# Designing a minibinder against an ASCH domain

This site on an ASCH domain-containing protein from Bacilli mixes acidic side chains, aromatic rings and exposed backbone. A binder has to cover the greasy surfaces while leaving the nearby polar groups with partners, whether its own atoms or water. All structures and outcomes here are computational predictions, and none comes from an assay.

Target sequence: METKIKQFWDDFAAEHGLVNVSEPEAWSFGTDADTLAQLVKQGIKTATTSGFELYAFDNDPLPKVGEYNIILDSQNEPVCVTKTKVVEVLPFKYISAEHAYHEGEGDRSYDYWHQVHVDFFTKEYASYNATFTPESKCVCEVFELVE

Starting binder: NEEIRRELEELEEEFASSSPEIVEKFKDQYIMARGIALNALENPGDEEAAEIALLSLDRAREKMQKAALGLSTIDRI

Backbone model:
Amino acid sequence: METKIKQFWDDFAAEHGLVNVSEPEAWSFGTDADTLAQLVKQGIKTATTSGFELYAFDNDPLPKVGEYNIILDSQNEPVCVTKTKVVEVLPFKYISAEHAYHEGEGDRSYDYWHQVHVDFFTKEYASYNATFTPESKCVCEVFELVE
Amino acid sequence: NEEIRRELEELEEEFASSSPEIVEKFKDQYIMARGIALNALENPGDEEAAEIALLSLDRAREKMQKAALGLSTIDRI
């Protein structure tokens, strides 16, 4: 983990009394990284979605309940820390309007959320020589801001 | 085709300079991106193949760069 991010985590963990916790994941959102990071920091965005098949392709484990995440901005500067509360895998077409609302994007409507995610995943899956469809499984995470 | 060749060269440089751990993690994605790029170069005029090639090359390089920084490579939105 990059030195500035590692130092941020060491300081954060010490300040919050986090002892013997798993190492956090550090990442920025795949689109509008600055905007979405601020939505998380403001408590508006408490959920996120990723493509399930991509974890196997990248040889990455799925996210797990109880993991800490360092949310980065577009310059890879730490913005805030979250803790994963829920991980659910389901087809894209079954993701609820409630989940879409908690992703906090745009007007928080399902229609806005749906179009943004179709556009994003269509391009992302194409980069893997794969096709995103309404049947494609997604990883839906709910998280809480660690204050 | 010039852009595809340039992006393929950049990916090859990223792969060659990466640690053994990153190489092992992303070798299959590198092989896939290279194959997609080579197919696009063998089929000039196929605009969809060229678009997919550029997306695949850029994504593979970006993931290796993120992994080198200790960052997660799966995009959340």

The 77-residue binder meets the target with its second and third helices and a C-terminal tail. Each mutant is made from and compared with the parent, meaning the best design so far.

## 1. Asp75Tyr

For Asp75Tyr, predicted binding is about unchanged relative to the parent. In the tail, Asp75 lies against target Gly30 and Phe120, close to the like charge of Glu124. Tyrosine removes that repulsion and packs against all three, but some helix contacts are lost, which may offset the benefit.

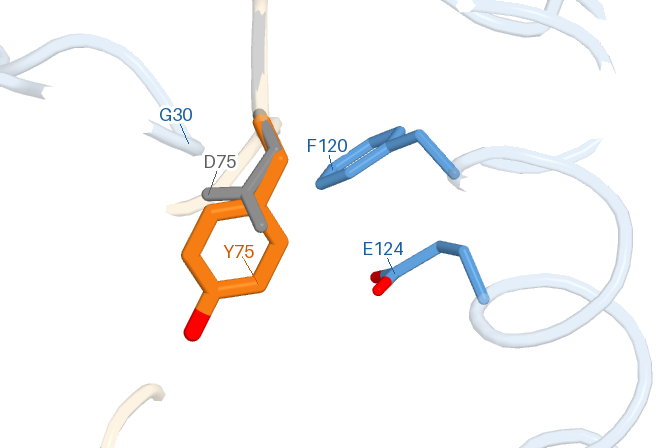
Asp75Tyr beside target Gly30, Phe120 and Glu124, with the old side chain gray, the new one orange and target residues blue. These views use one predicted model apiece and draw its polar contacts as dashes; some don't hold up in repeat predictions, and the text doesn't count them.

## 2. Leu69Pro

Under Leu69Pro, the interface is expected to become much weaker. Leu69, late in helix 3, shares a backbone hydrogen bond with target Glu2, and the mutant has no reliable bound pose. Proline lacks an amide hydrogen and strains helices, so it may disrupt that bond or the path into the tail.

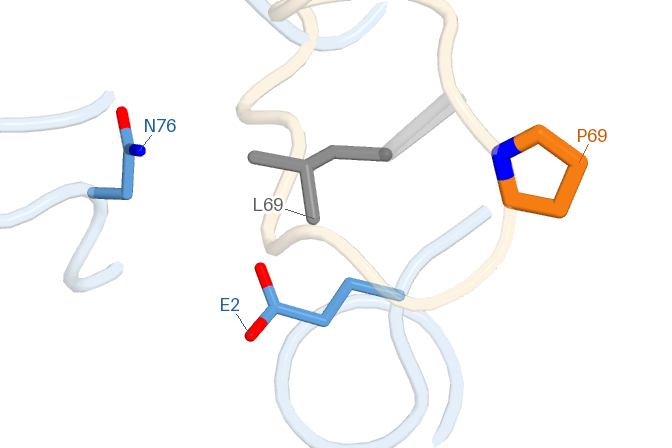
Leu69Pro overlaid on the parent's pose, near target Glu2 and Asn76.

## 3. Ser56Asp

The Ser56Asp mutant looks like a wash in the prediction. Ser56, on helix 3, touches target Ser127 and hydrogen-bonds to its backbone, while aspartate finds no lasting partner. That bond appears dispensable.

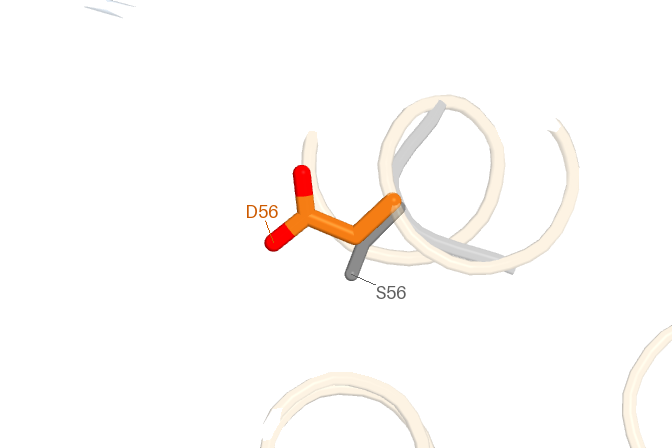
Ser56Asp with the parent overlaid on the new pose, and no target residue near enough to draw.

## 4. Leu55Asp + Leu69Tyr + Ile74Val

For Leu55Asp + Leu69Tyr + Ile74Val, predicted binding is greatly weakened. In the parent, Leu55 rests on target Ser127, Leu69 bonds to the backbone of Glu2, and Ile74 covers Leu54, Tyr55, Asp58 and Asp60. The mutant cannot be placed with confidence. Adding a carboxylate near an acidic surface is a plausible cause, but the substitutions cannot be separated.

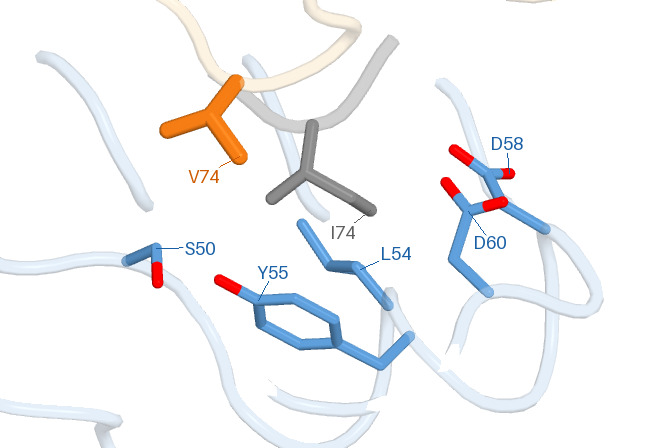
Ile74Val overlaid on the parent's pose, among target Ser50, Leu54, Tyr55, Asp58 and Asp60.

## 5. Met32Leu

Under Met32Leu, the interface is expected to become stronger. Methionine on helix 2 packs against target Tyr128; leucine reaches Asn129 as well, while binder Ile36 loses its hold on that residue. The less flexible side chain may seat the helix better, though the contact changes are modest. This mutant becomes the parent.

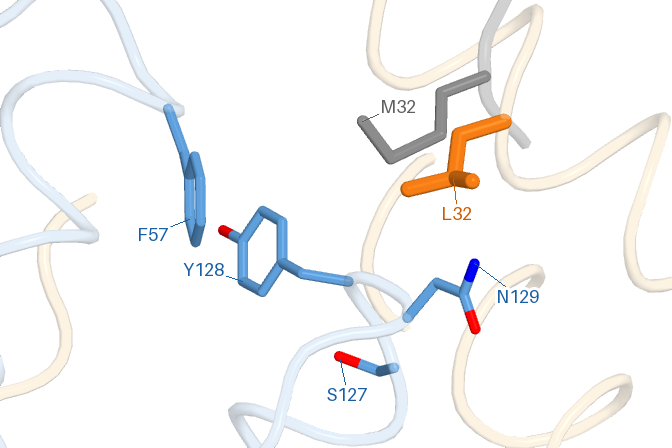
Met32Leu near target Phe57, Ser127, Tyr128 and Asn129.

## 6. Leu71Val

The Leu71Val mutant looks like a step backward in the prediction. At the start of the tail, Leu71 spans target Ala26 and Leu72. Valine keeps only the latter contact, suggesting that it is too short for this nonpolar patch. Leucine stays.

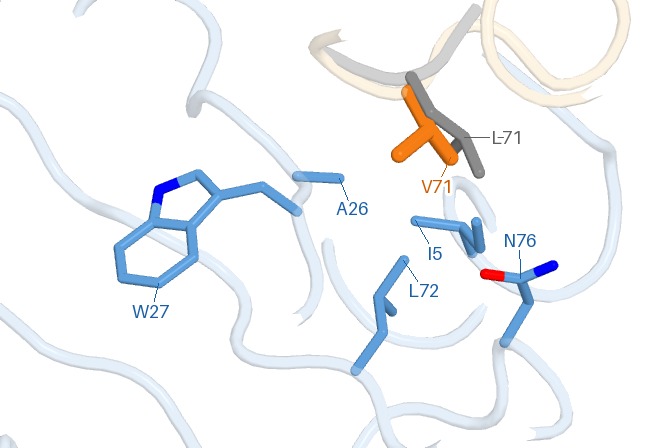
Leu71Val among target Ile5, Ala26, Trp27, Leu72 and Asn76.

## 7. Gln29Glu + Ile36Val + Arg59Glu

For Gln29Glu + Ile36Val + Arg59Glu, predicted binding is greatly weakened. Binder Gln29 hydrogen-bonds to target Asp58 and the backbone of Phe57, and binder Arg59 forms a salt bridge with Glu124. The new glutamates face those same acids with like charge. Ile36 only grazes the target, and valine makes no steady contact. Repulsion is the likeliest explanation, though no substitution is isolated.

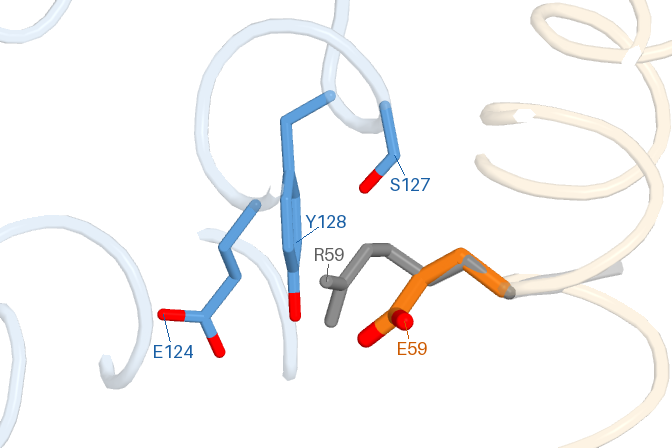
Arg59Glu beside target Glu124, Ser127 and Tyr128.

## 8. Ile36Met + Ser72Arg + Asp75Tyr

Under Ile36Met + Ser72Arg + Asp75Tyr, the interface is expected to become stronger. Met36 reaches target Asn129. Arg72 keeps serine's backbone bond to target Ala26 and its contact with Trp27, adding salt bridges to Glu25 and Asp60 and a hydrogen bond to the backbone of Pro61. Tyr75 again replaces repulsion from target Glu124 with packing. It made no difference alone in an earlier parent, so the gain may come from the others or from the combination. All three carry forward.

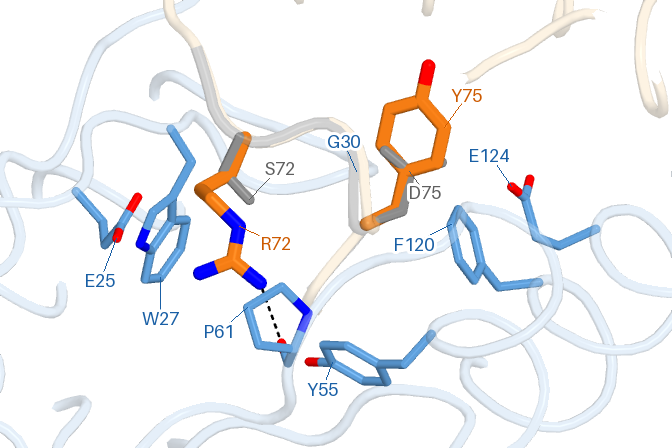
Asp75Tyr and Ser72Arg with target Glu25, Trp27, Gly30, Tyr55, Pro61, Phe120 and Glu124.

## 9. Leu55Arg + Ser56Asp + Ile74Phe

The Leu55Arg + Ser56Asp + Ile74Phe mutant looks like a large step backward in the prediction. Arg55 keeps leucine's contact with target Lys123, now positive beside positive, and loses Ser127, as does Asp56. Phe74 leaves the target's Leu54/Tyr55 patch for Gly30, and binder Lys63 loses its salt bridge to Asp58. Since Ser56Asp was tolerated earlier, suspicion falls on positions 55 and 74.

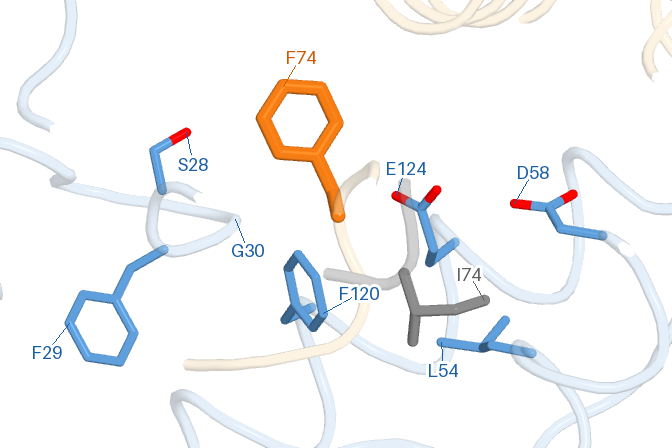
Ile74Phe with target Ser28, Phe29, Gly30, Leu54, Asp58, Phe120 and Glu124.

## 10. Ile77Ser

For Ile77Ser, predicted binding is about unchanged. The terminal isoleucine packs against target Gly30, Thr31, His117 and Phe120. Serine gives up much of this but hydrogen-bonds to Thr31 and preserves the binder's backbone bonds to Thr48 and Thr49. Those bonds may matter more than side-chain bulk.

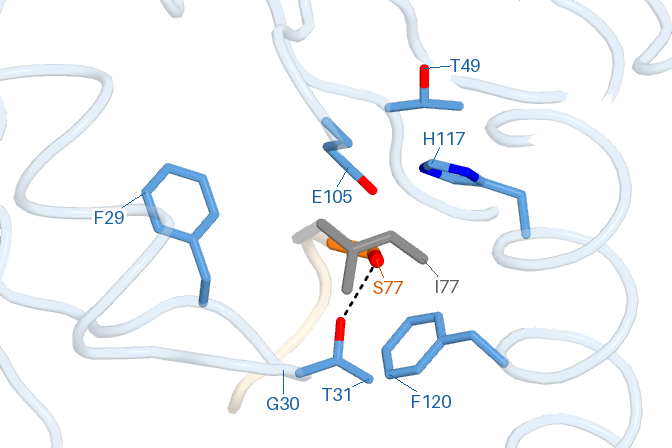
Ile77Ser among target Phe29, Gly30, Thr31, Thr49, Glu105, His117 and Phe120.

## 11. Arg72Ile

Under Arg72Ile, the interface is expected to become neither stronger nor weaker. Isoleucine loses the salt bridges to target Glu25 and Asp60 and the bond to Pro61, but still packs on Glu25 and Trp27 and pairs with the backbone of Ala26. The charge therefore seems optional, and Arg72 stays only because nothing is gained.

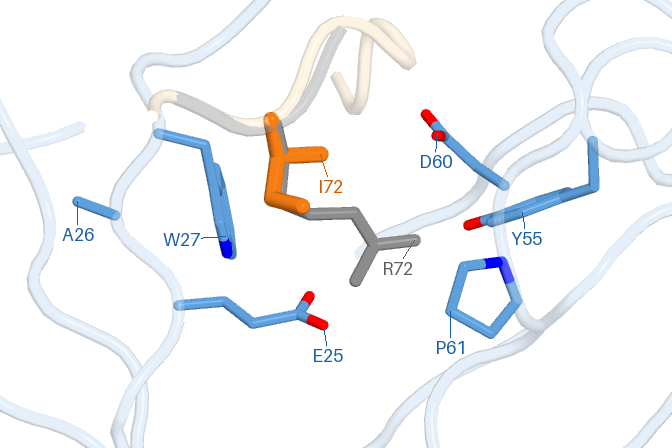
Arg72Ile with target Glu25, Ala26, Trp27, Tyr55, Asp60 and Pro61.

## 12. Leu32Gln

The Leu32Gln mutant looks like a wash in the prediction. Glutamine keeps the contact with target Asn129 and loses Tyr128. This helix 2 position evidently tolerates a neutral polar group.

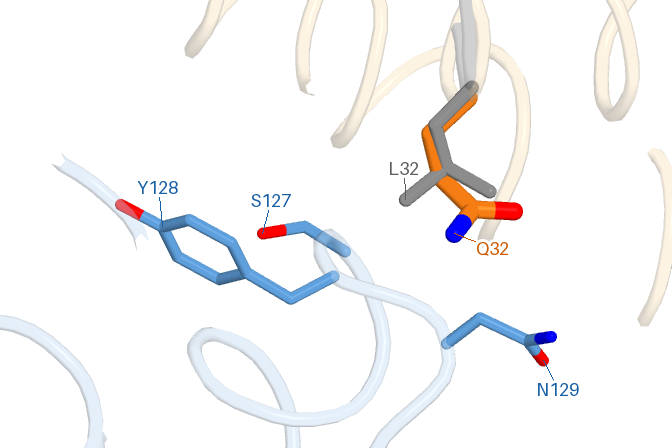
Leu32Gln near target Ser127, Tyr128 and Asn129.

## 13. Leu32Tyr

For Leu32Tyr, predicted binding is about unchanged. The ring packs on target Ser127 and Asn129 instead of Tyr128 and Asn129, while binder Met36 and Ser56 lose contacts. Leucine, glutamine and tyrosine all touch Asn129, which methionine here did not; that may be what the better variants have in common.

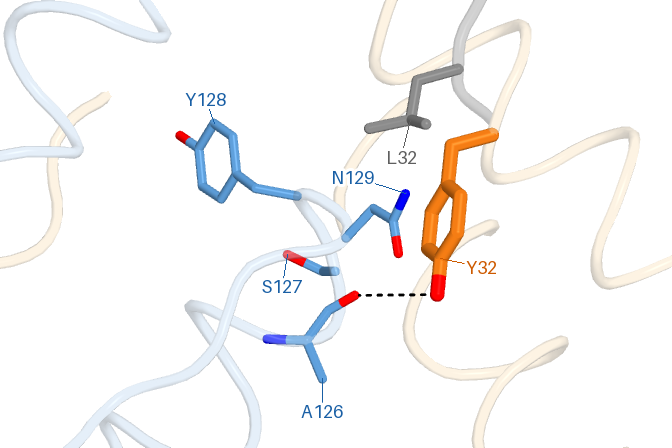
Leu32Tyr near target Ala126, Ser127, Tyr128 and Asn129.

## 14. Thr73Pro

Under Thr73Pro, the interface is expected to become stronger. Threonine hydrogen-bonds to target Asp58 and Asp60, which proline only brushes, but the tail rearranges. Binder Tyr75 takes over the patch that Ile74 covered, packing on target Leu54 and Tyr55 and hydrogen-bonding to both aspartates, while Ile74 moves to Gly30. Binder Phe26 also reaches Asp58. Proline's restricted backbone probably favors this arrangement, in which tyrosine serves both the greasy and the acidic groups. This mutant becomes the parent.

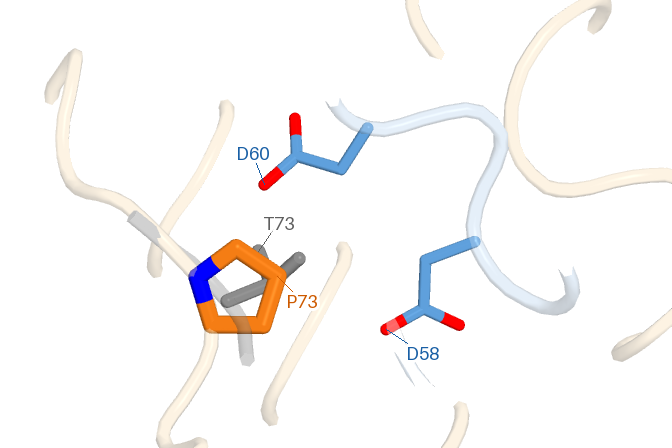
Thr73Pro beside target Asp58 and Asp60.

## 15. Tyr75Gln + Arg76Leu + Ile77Arg

The Tyr75Gln + Arg76Leu + Ile77Arg mutant looks like a large step backward in the prediction. Gln75 abandons the target's Leu54/Tyr55 patch and its aspartates for Glu124. Leu76 still touches target Trp27 but loses Phe29, Thr48 and the salt bridge to Glu141. Arg77 keeps the backbone bonds to target Thr48 and Thr49 and adds salt bridges to target Asp32 and Glu105. The losses at 75 and 76 may dominate, but a poor fit at 77 is not excluded.

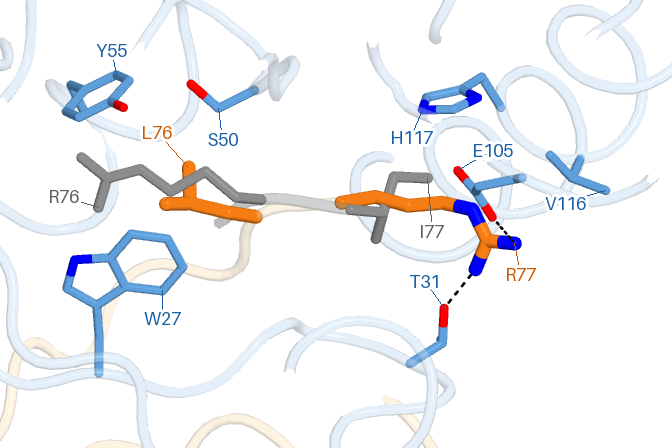
Ile77Arg and Arg76Leu with target Trp27, Thr31, Ser50, Tyr55, Glu105, Val116 and His117.

## 16. Ile74Val

For Ile74Val, predicted binding is about unchanged. In the rearranged tail, Ile74 touches only target Gly30, and valine does the same. This says little about mutant 4, whose parent used Ile74 to cover a different patch.

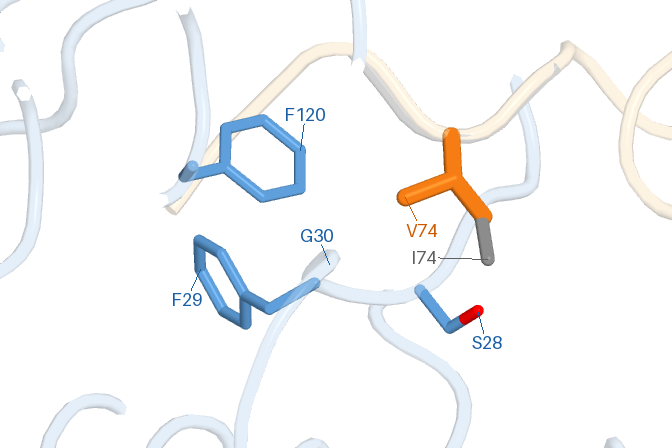
Ile74Val near target Ser28, Phe29, Gly30 and Phe120.

## 17. Leu32Asp + Leu69Ile + Leu71Gln

Under Leu32Asp + Leu69Ile + Leu71Gln, the interface is expected to become much weaker. Binder Asp32 loses target Asn129 and scarcely reaches Tyr128. Ile69 loses the backbone bond and packing with target Glu2. Gln71 keeps target Leu72 but loses Ala26 and Asn76, echoing Leu71Val. Each substitution sheds contacts, so the blame cannot be assigned.

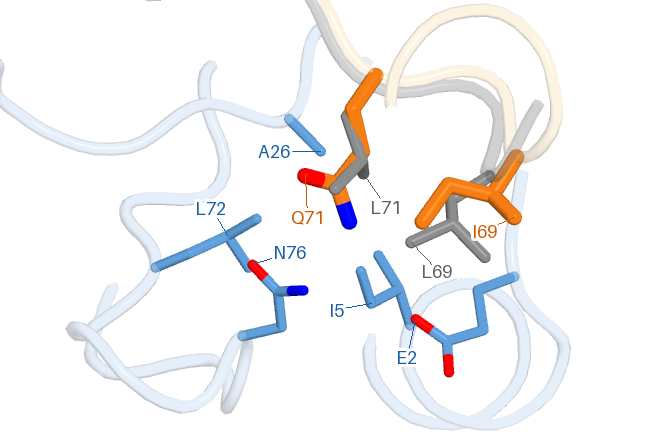
Leu71Gln and Leu69Ile with target Glu2, Ile5, Ala26, Leu72 and Asn76.

## 18. Lys25Gln

The Lys25Gln mutant looks like an improvement in the prediction. On helix 2, Lys25 forms a salt bridge with target Asp60. Glutamine hydrogen-bonds to that residue and to the backbone of Asp58, while the binder's backbone bond to Asn59 persists. A shorter, neutral amide may fit this loop edge better than a flexible charge. This mutant becomes the parent.

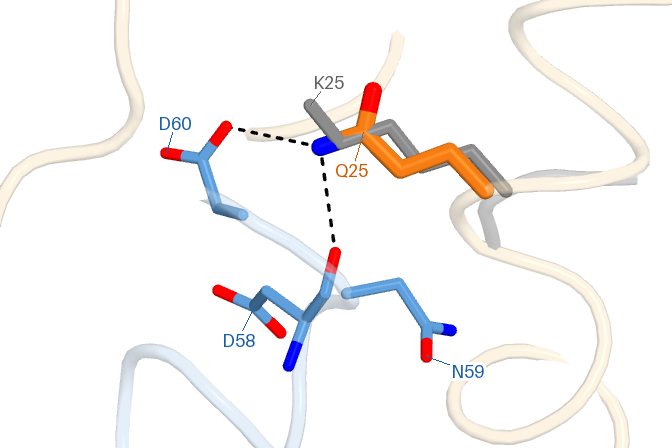
Lys25Gln beside target Asp58, Asn59 and Asp60.

## 19. Glu24Asp

For Glu24Asp, predicted binding is about unchanged. Both acids on helix 2 only skim target Asn59, so shortening the side chain changes little. Glutamate stays.

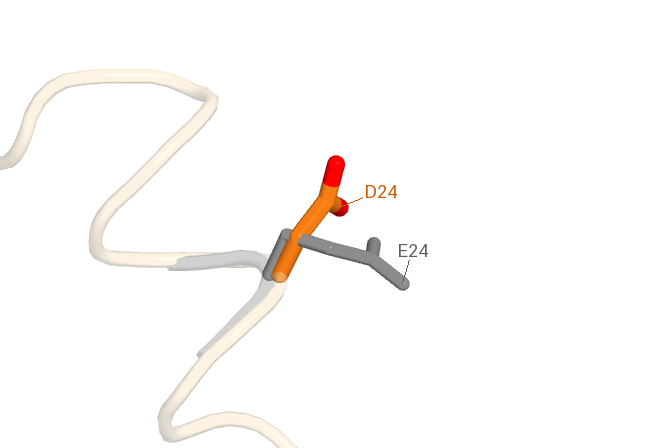
Glu24Asp, with no target residue near enough to draw.

## The final design and what the target favors

The best design is mutant 18, carrying Lys25Gln + Met32Leu + Ile36Met + Ser72Arg + Thr73Pro + Asp75Tyr. It is predicted to bind far better than the start, with a confidently modelled interface.

Final binder: NEEIRRELEELEEEFASSSPEIVEQFKDQYILARGMALNALENPGDEEAAEIALLSLDRAREKMQKAALGLRPIYRI

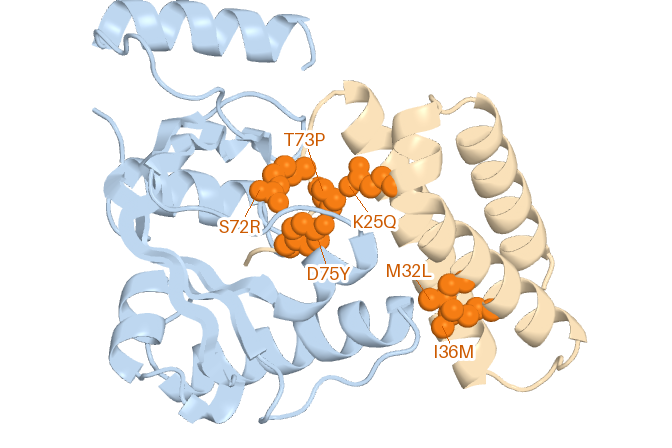
The final complex, with the target pale blue, the binder pale orange and side chains that differ from the start as orange spheres.

The predictions favor a tail held by backbone hydrogen bonds, from binder 72 to target Ala26, 76 to Gly30, and 77 to Thr48 and Thr49. They favor leucine at 71 for the target's Ala26/Leu72 patch, and proline at 73 together with tyrosine at 75, which covers target Leu54 and Tyr55 and bonds to Asp58 and Asp60. Arg76, paired with target Glu141, is worth keeping, although it is never changed alone. Position 72 accepts isoleucine, 74 valine in the rearranged tail, and 77 serine.

On the helices, the predictions favor glutamine at 25 and an uncharged side chain at 32 that reaches target Asn129. Leu55 and Leu69 are best left in place, as are Arg59 and Lys63, which pair with target Glu124 and Asp58. Positions 24 and 56 tolerate aspartate.

The changes to avoid are proline at 69, a shorter side chain at 71 and, on evidence from combined substitutions, acids at 29 and 59 or a charge at 55. Although the site is acidic, extra salt bridges do not reliably improve predicted binding; backbone pairing and well-placed neutral side chains appear to count for more.